The target is an SDR family oxidoreductase from Lactobacillales, possibly a single domain of it.

Target sequence: NLFGVFNMTKFAMKKMQRARKGCIINLSSIAGLHGNLGQANYSSTKAGIVGLTKTTAQEGALRGIRCNAVAPGMIKTAMTAKLGDSYIADWEEKIPAKRFGTPDEVAQVVEFLIKNEYMNGQLITVDGGLTM

Starting minibinder sequence: SIFVRMFVQLFPTPDGLDVKITLEAYGDDGEEEEEEVEFDLDLDEAEEFLEELEEELEEEIEEEDAEVRIPLIRLLALVQTLKKVAKKLKRDS

Computed backbone of the complex, before any changes:
């Protein structure tokens, strides 16, 4: 399984923990063997992150803590070619933007949420229109 | 089939990045596994750590079959996104 092959504990670091205040960003991503994000699975995951985000924002508001969420769609990496040409082509056809997004395009939204102090309790989907 | 959910909580500070990554994997037979990584580093340390994690993921992706490769590539995209966030925060600091 994924966890047995890639040992995440190698990367677990317990450095000094700072007070968690100001801004929390929740990011969620989902993947399956066939690469199909099926609307039910994606909607269920999205609803879960929305609930957590709104609850966290409500509980944190009195202490000046904001909480927002980002739901990225299909994002390109240097290793995307390893997914196979047909897998990539199938997704590009489904995505209205006709391409995968980039890590920078998602990061721009995260930066916006960090900087915009009036944003609280919200989800921003960054998926090229995949889930319109 | 295997279904993987990746969840990240990001707690940025002026000088650093506190991150919690949770991976949950679900099988058709109701089996589930969870793995959690947490770090609280200054921005330079966070970027270096994320680069190291990126390199390890790339090595694992090269060695794995398709079923494992898909979620690893999705995790790699998340790691690269976090690197971009760290770089943007450094630009503003």
């Amino acid at each position: 399984n994924l966890f047995g092959v890639f040992n995440m504990t190698k990367f677990a670091m317990k450095k000094m923990q700072r007070a968690r205040k100001g801004c929390i960003i929740n990011l969620s991503s989902i993947a399956g063997l066939h690469g199909n994000l099926g609307q039910a699975n994606y909607s269920s995951t999205k609803a879960g992150i929305v609930g957590l985000t709104k609850t966290t924002a409500q509980e944190g508001a009195l202490r000046g803590i904001r909480c927002n969420a980002v739901a990225p769609g299909m994002i390109k990496t240097a290793m995307t070619a390893k997914l196979g040409d047909s897998y990539i082509a199938d997704w590009e056809e489904k995505i209205p933007a006709k391409r995968f997004g980039t890590p920078d395009e998602v990061a721009q939204v995260v930066e916006f949420l960090i900087k915009n102090e009036y944003m609280n309790g919200q989800l921003i989907t960054v998926d090229g229109g995949l889930t319109m | 089939s295997i279904f993987v959910r990746m969840f990240v909580q990001l707690f940025p500070t002026p000088d650093g990045l506190d991150v919690k990554i949770t991976l949950e994997a679900y099988g058709d037979d109701g089996e589930e596994e969870e793995e959690e990584v947490e770090f609280d580093l200054d921005l330079d340390e966070a970027e270096e750590f994320l680069e190291e994690l990126e390199e390890e993921l790339e090595e694992e992706i090269e060695e794995e079959d398709a079923e494992v490769r898909i979620p690893l590539i999705r995790l790699l995209a998340l790691v690269q996104t976090l690197k971009k966030v760290a770089k943007k925060l450094k630009r503003d600091s």

Nothing here is measured: all structures and all effects on binding are computed predictions.

Design 1 combines E33P, D40F, F49R and L76A. Originally, E33 meets target N1 and F3, D40 forms a salt bridge with target R18, F49 touches target F11, and L76 meets target T77 and M79. It ranks far worse than the start, which remains the working design. The binder shifts, and of the new residues only A76 keeps a steady contact, with target T77. No single loss can be blamed.

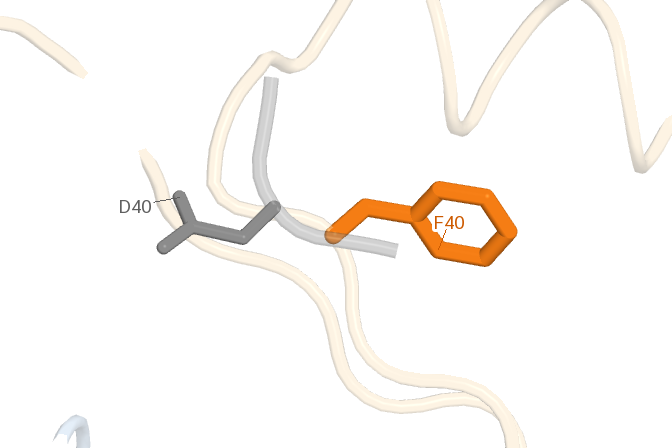
D40F, with the old binder laid onto the new pose and no target residue near enough to draw; close-ups show old side chains gray, new ones orange and target residues blue. In every panel, a dashed line is a polar contact in that particular model; the text counts only contacts that most of the models share.

Design 2 carries I2F, E62Q, T81A and K88R. I2 grazes target L33, T81 meets target V106 and A107, and E62 and K88 pair with target K82 and D104, respectively. The calculation disfavors it. F2 adds a backbone hydrogen bond to target L33 and R88 a salt bridge to target E111, but losing the E62 charge and shrinking T81 may outweigh these gains.

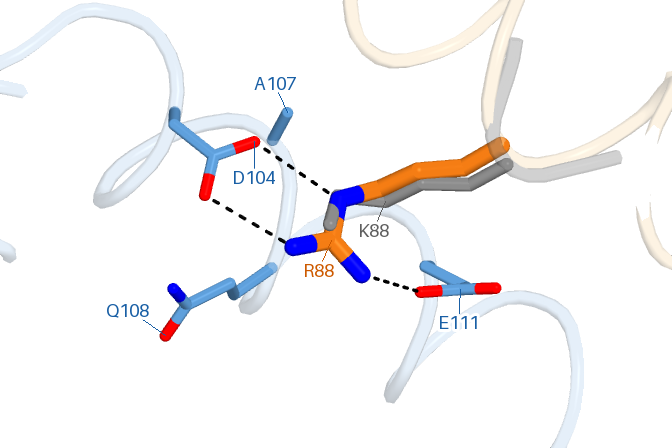
K88R with target D104, A107, Q108 and E111.

Design 3 makes M6I in the first strand, where M6 lies against target S29, and I70V in the second helix, where I70 touches target L33, L83 and Y87. It is predicted to strengthen binding and becomes the working design. I6 keeps the backbone hydrogen bond to target S29, while V70 retains only target L83. The contacts do not explain the gain, though isoleucine generally suits strands.

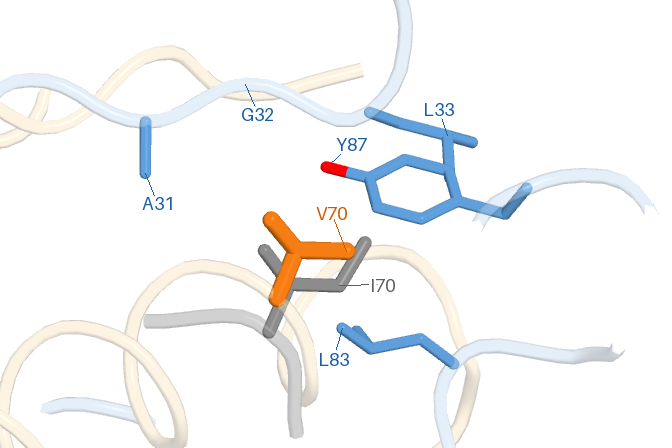
I70V with target A31, G32, L33, L83 and Y87.

Design 4 alters the first strand with V8A and P12V. V8 pairs with target L27, and P12 touches target C23 and I114. It ranks worse. A8 keeps its contacts and V12 adds a backbone hydrogen bond to target C23, but the binder moves and its L10 slips off target I25, a possible cause.

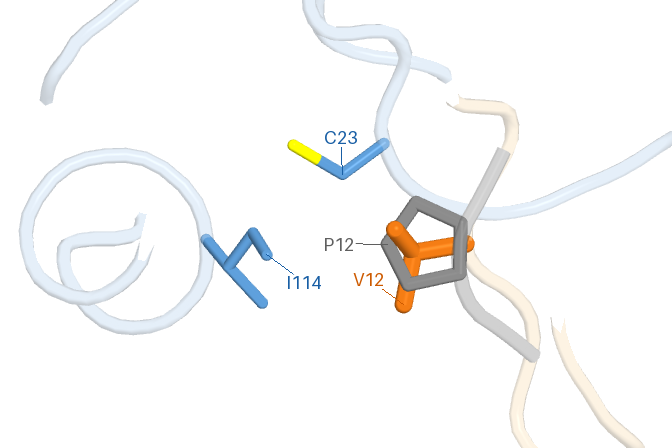
P12V with target C23 and I114.

Design 5 joins V8A, opposite target L27, to K84L, whose lysine meets target P103, D104 and A107. The ranking is essentially unchanged, and neither replacement is kept. A8 preserves the strand pairing, and L84 still touches target P103 and D104. Alanine being tolerated here, P12V is the likelier liability in design 4.

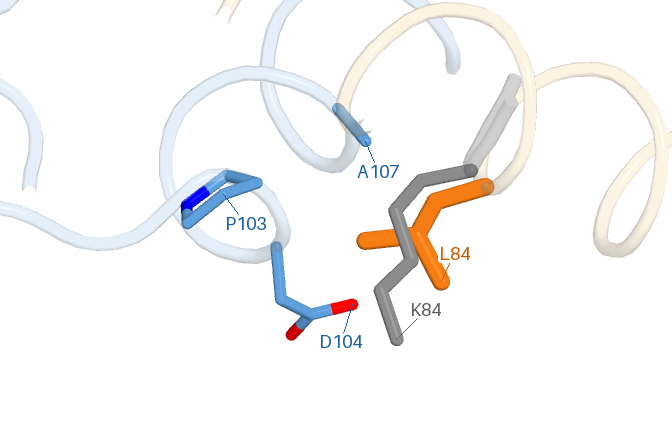
K84L with target P103, D104 and A107.

Design 6 introduces R5K, F7Y, L10P and L75F. R5 hydrogen-bonds to target T45, F7 meets target N26, I49 and L52, L10 pairs with target I25, and L75 touches target F6. It is predicted to weaken binding sharply. The binder is displaced, Y7 moves to target A12 and I24, and backbone bonds to target L27, S29 and A31 disappear. Proline, lacking an amide hydrogen, plausibly disrupts the pairing, although it is not tested alone.

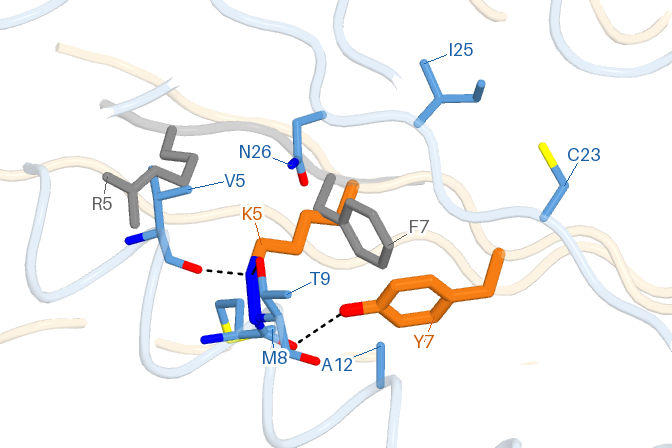
F7Y and R5K, with the old binder laid onto the new pose, near target V5, M8, T9, A12, C23, I25 and N26.

Design 7 contains V4I, L41A, L57Y and E60K. V4 touches target L2 and pairs with target A31, L41 brushes target K14, and L57 and E60 meet target V5. It ranks level with the working design and is set aside. I4 keeps the backbone bond and reaches target L33, while the other three make little or no contact, suggesting peripheral roles.

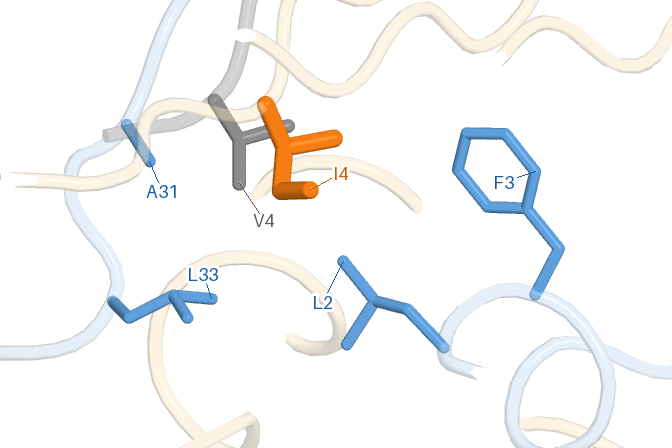
V4I with target L2, F3, A31 and L33.

Design 8 makes T81R and V85L in the second helix, where T81 rests against target V106 and A107, and V85 against target A107 and V110. The calculation strongly disfavors it. No reliable binding arrangement emerges, perhaps because one or both larger side chains cannot fit between the closely set helices.

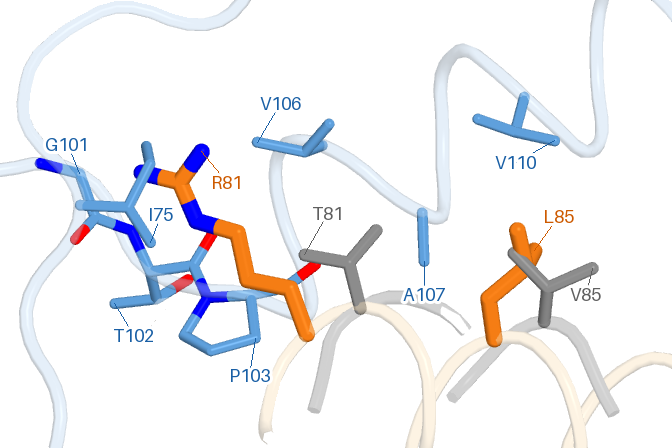
T81R and V85L, laid onto the earlier pose, with target I75, G101, T102, P103, V106, A107 and V110.

Design 9 pairs D15P, at a loop position without lasting target contact, with R74H. R74 hydrogen-bonds to target S29 and I30 and touches target A31 and M74. Predicted binding is about the same, and the working design stands. P15 grazes target R18, and H74 keeps the packing without the hydrogen bonds, which therefore seem dispensable.

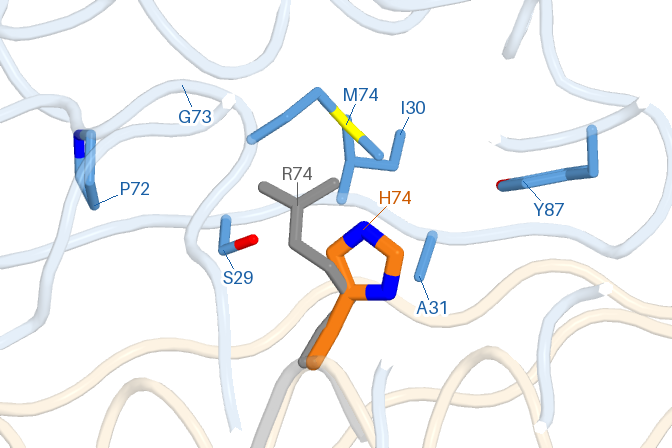
R74H with target S29, I30, A31, P72, G73, M74 and Y87.

Design 10 combines I2L, F3R, R74A and K84L. I2 skims target L33, F3 meets target I30 and N41, R74 bonds to target S29 and I30, and K84 lies by target D104. It ranks about equally and is not adopted. R3 turns to target L37, A74 touches only target A31, and L84 still meets target P103 and D104. Neither 74 nor 84 appears to need a positive charge.

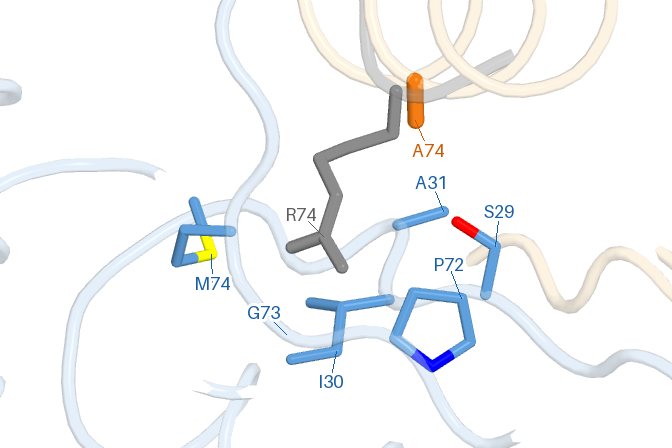
R74A with target S29, I30, A31, P72, G73 and M74.

Design 11 carries V4Q, L41Y, E56F and Q80H. V4 meets target L2 and A31, L41 and E56 make only glancing contacts, and Q80 touches target T77 and P103. The calculation shows no clear preference, so nothing is carried forward. Y41 reaches target K14 and R18, F56 reaches target F11, and H80 keeps target P103. Q4 retains the backbone bond to target A31, which probably matters more than its side chain.

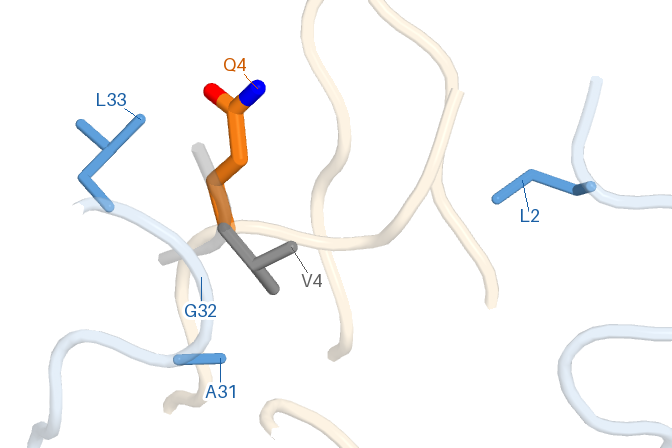
V4Q with target L2, A31, G32 and L33.

Design 12 makes L76N and V85Y in the second helix. L76 contacts target T77 and M79, and V85 contacts target A107 and V110. It is predicted to diminish binding greatly. N76 gains a hydrogen bond to target T77, but the binder repositions, with Y85 against target V110, E111 and I114. Bulk at 85 is again a suspect, as is losing the leucine.

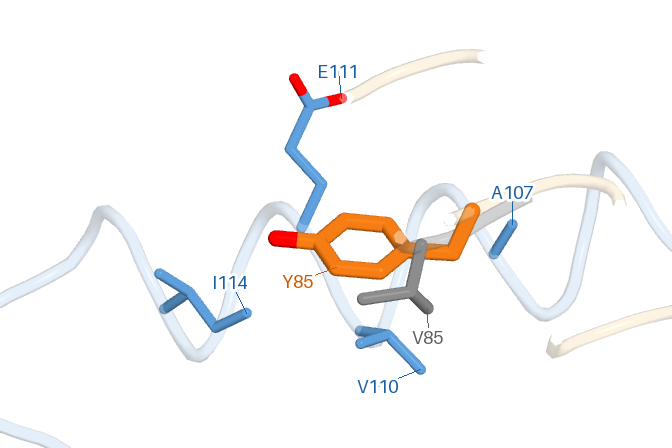
V85Y with target A107, V110, E111 and I114.

Design 13 introduces E33S and E64V. E33, in the third strand, touches target F3, and E64, in a loop, hydrogen-bonds to the backbone of target N1. The ranking hardly moves, and the working design stays. S33 only brushes target F3, and V64 meets target V5. Neither glutamate seems essential.

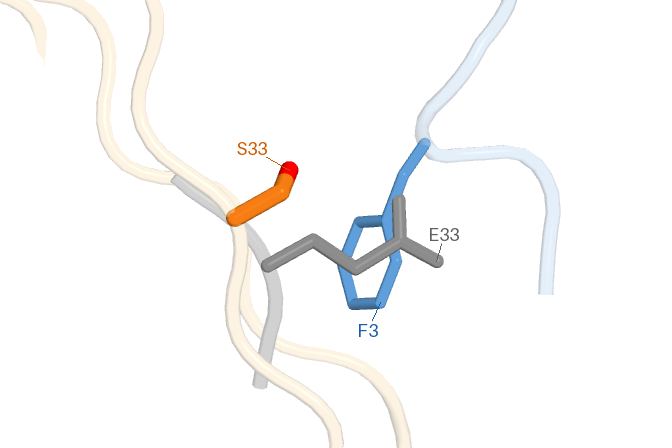
E33S with target F3.

Design 14 contains F7Y, L10A, F39S and L57E. F7 sits against target N26, I49 and L52, L10 against target I25, F39 against target M13, and L57 against target V5. It ranks far worse. The complex cannot be modelled reliably. The tyrosine hydroxyl may suit its largely nonpolar site poorly, but the other three replacements also remove hydrophobic surface.

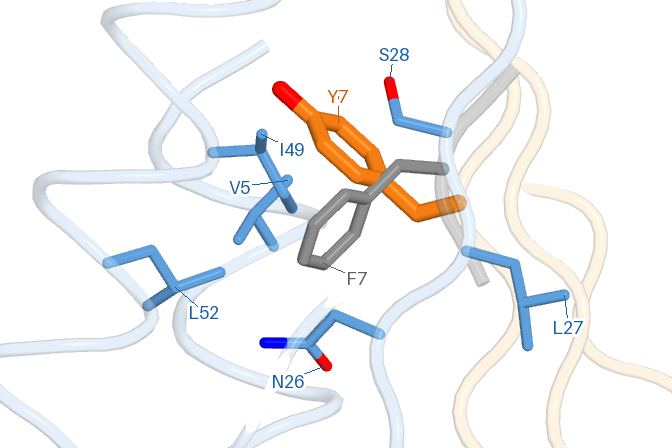
F7Y with target V5, N26, L27, S28, I49 and L52.

Design 15 couples D42N, which has no persistent target contact beforehand, with V85Q, where valine meets target A107 and V110. The calculation disfavors it heavily and finds no dependable placement. Since D42N is a mild change off the interface, V85Q is the likely cause. Leucine, tyrosine and glutamine all accompany large losses, suggesting room for only a small side chain at 85.

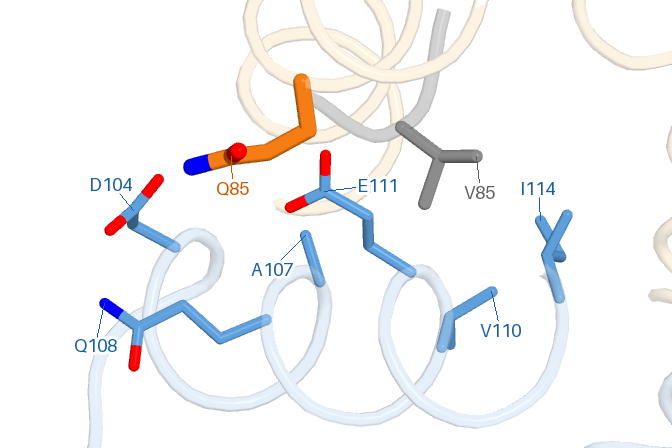
V85Q, laid onto the earlier pose, with target D104, A107, Q108, V110, E111 and I114.

Design 16 makes V8L, F49Y, E58D and L72E. V8 pairs with target L27, E58 touches target M79, L72 touches target L2, and F49 now lacks a stable contact. It is predicted to weaken binding. L8, D58 and E72 keep their partners, and Y49 reaches target F11. Placing the charge of E72 against a leucine may be the cost.

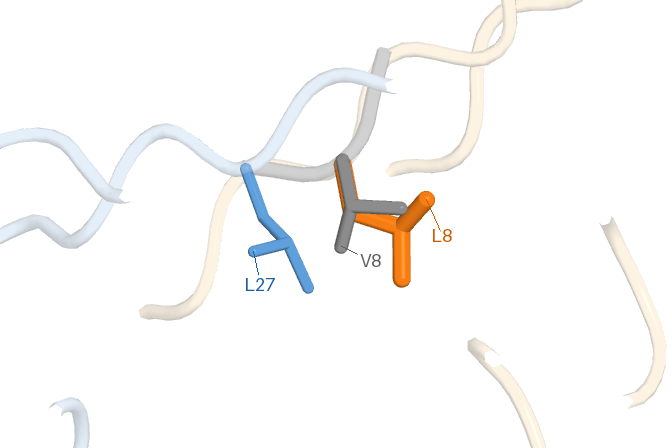
V8L with target L27.

Design 17 combines V4A, D40S, P71I and I73N. V4 and P71 touch target L2, D40 forms a salt bridge with target R18, and I73 meets target M79 and L83. It is predicted to boost binding and becomes the working design. A4 keeps its backbone bond, and S40 gives up the salt bridge. I71 meets both target L2 and A31, and N73 hydrogen-bonds to target T77. The added nonpolar contact and hydrogen bond may both help, but neither is isolated.

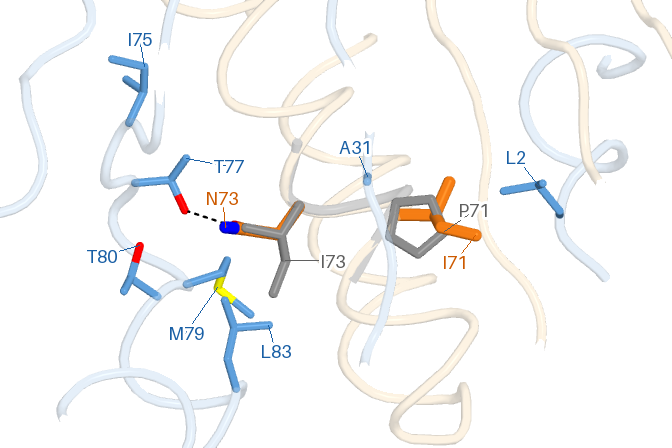
I73N and P71I with target L2, A31, I75, T77, M79, T80 and L83.

Design 18 carries L23R, A25K, E35G and R74E. L23 touches target L2 and F3, E35 touches target F3, A25 has no regular partner, and R74 bonds to target S29 and I30. It ranks worse. R23 keeps its nonpolar neighbors, K25 finds none, G35 nearly loses contact, and E74 bonds to the backbone of target A31. Because 74 tolerates histidine and alanine, the cause is more likely an ill-placed charge or glycine loosening the third strand than loss of the arginine.

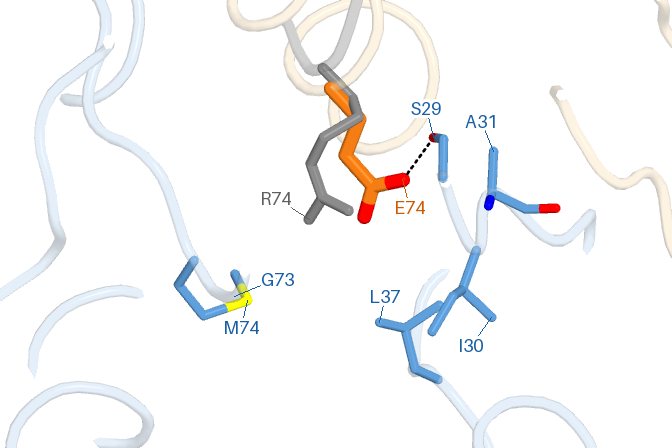
R74E with target S29, I30, A31, L37, G73 and M74.

Design 19 makes F3Y and D92E. F3 meets target I30 and L37, and D92 pairs with target K115 near the like-charged target E111. Predicted binding is little changed, and neither replacement is retained. Y3 still touches target I30, and E92 keeps both charge interactions, as might be expected of conservative changes.

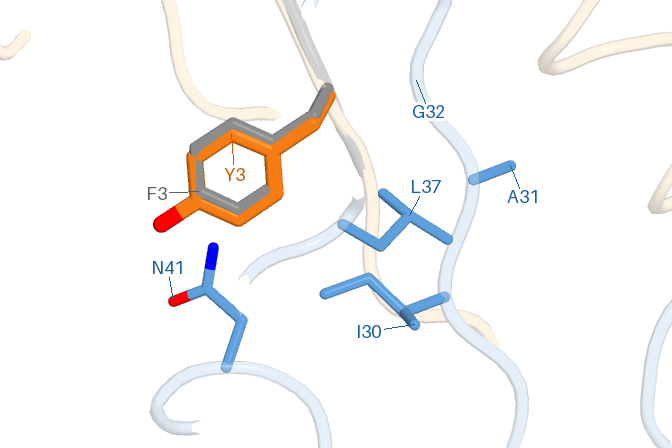
F3Y with target I30, A31, G32, L37 and N41.

The best overall is design 17, which carries V4A, M6I, D40S, I70V, P71I and I73N. It ranks far better than the start, and its interface is predicted with confidence.

Final sequence: SIFARIFVQLFPTPDGLDVKITLEAYGDDGEEEEEEVEFSLDLDEAEEFLEELEEELEEEIEEEDAEVRVILNRLLALVQTLKKVAKKLKRDS

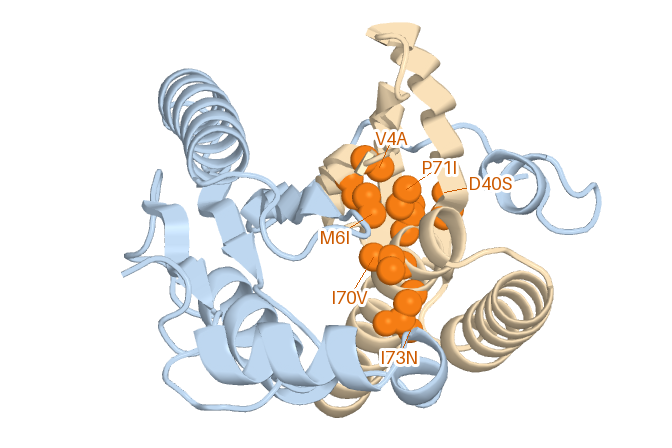
The final complex, with the target pale blue, the binder pale orange and side chains that differ from the start as orange spheres.

The predictions favor a binder whose first strand pairs through positions 4, 6, 8 and 10 with target A31, S29, L27 and I25. Side chains can vary at 4, but F7, against target I49 and L52, and L10 are best kept hydrophobic, although they are only ever changed together.

In the second helix, the calculation favors compact T81 and V85 against target V106, A107 and V110, with leucines at 72 and 76 facing target L2 and M79. The top design also has V70, a nonpolar I71 beside target L2 and a polar N73 bonded to target T77, while K88, R91 and D92 complement target D104, E111 and K115. Binder positions 74 and 84 appear more forgiving.

Larger residues at 85 are the clearest thing to avoid. Proline within the paired stretch of strand and new charges against target L2 and F3 also appear in disfavored designs, and extra contacts alone do not ensure stronger predicted binding.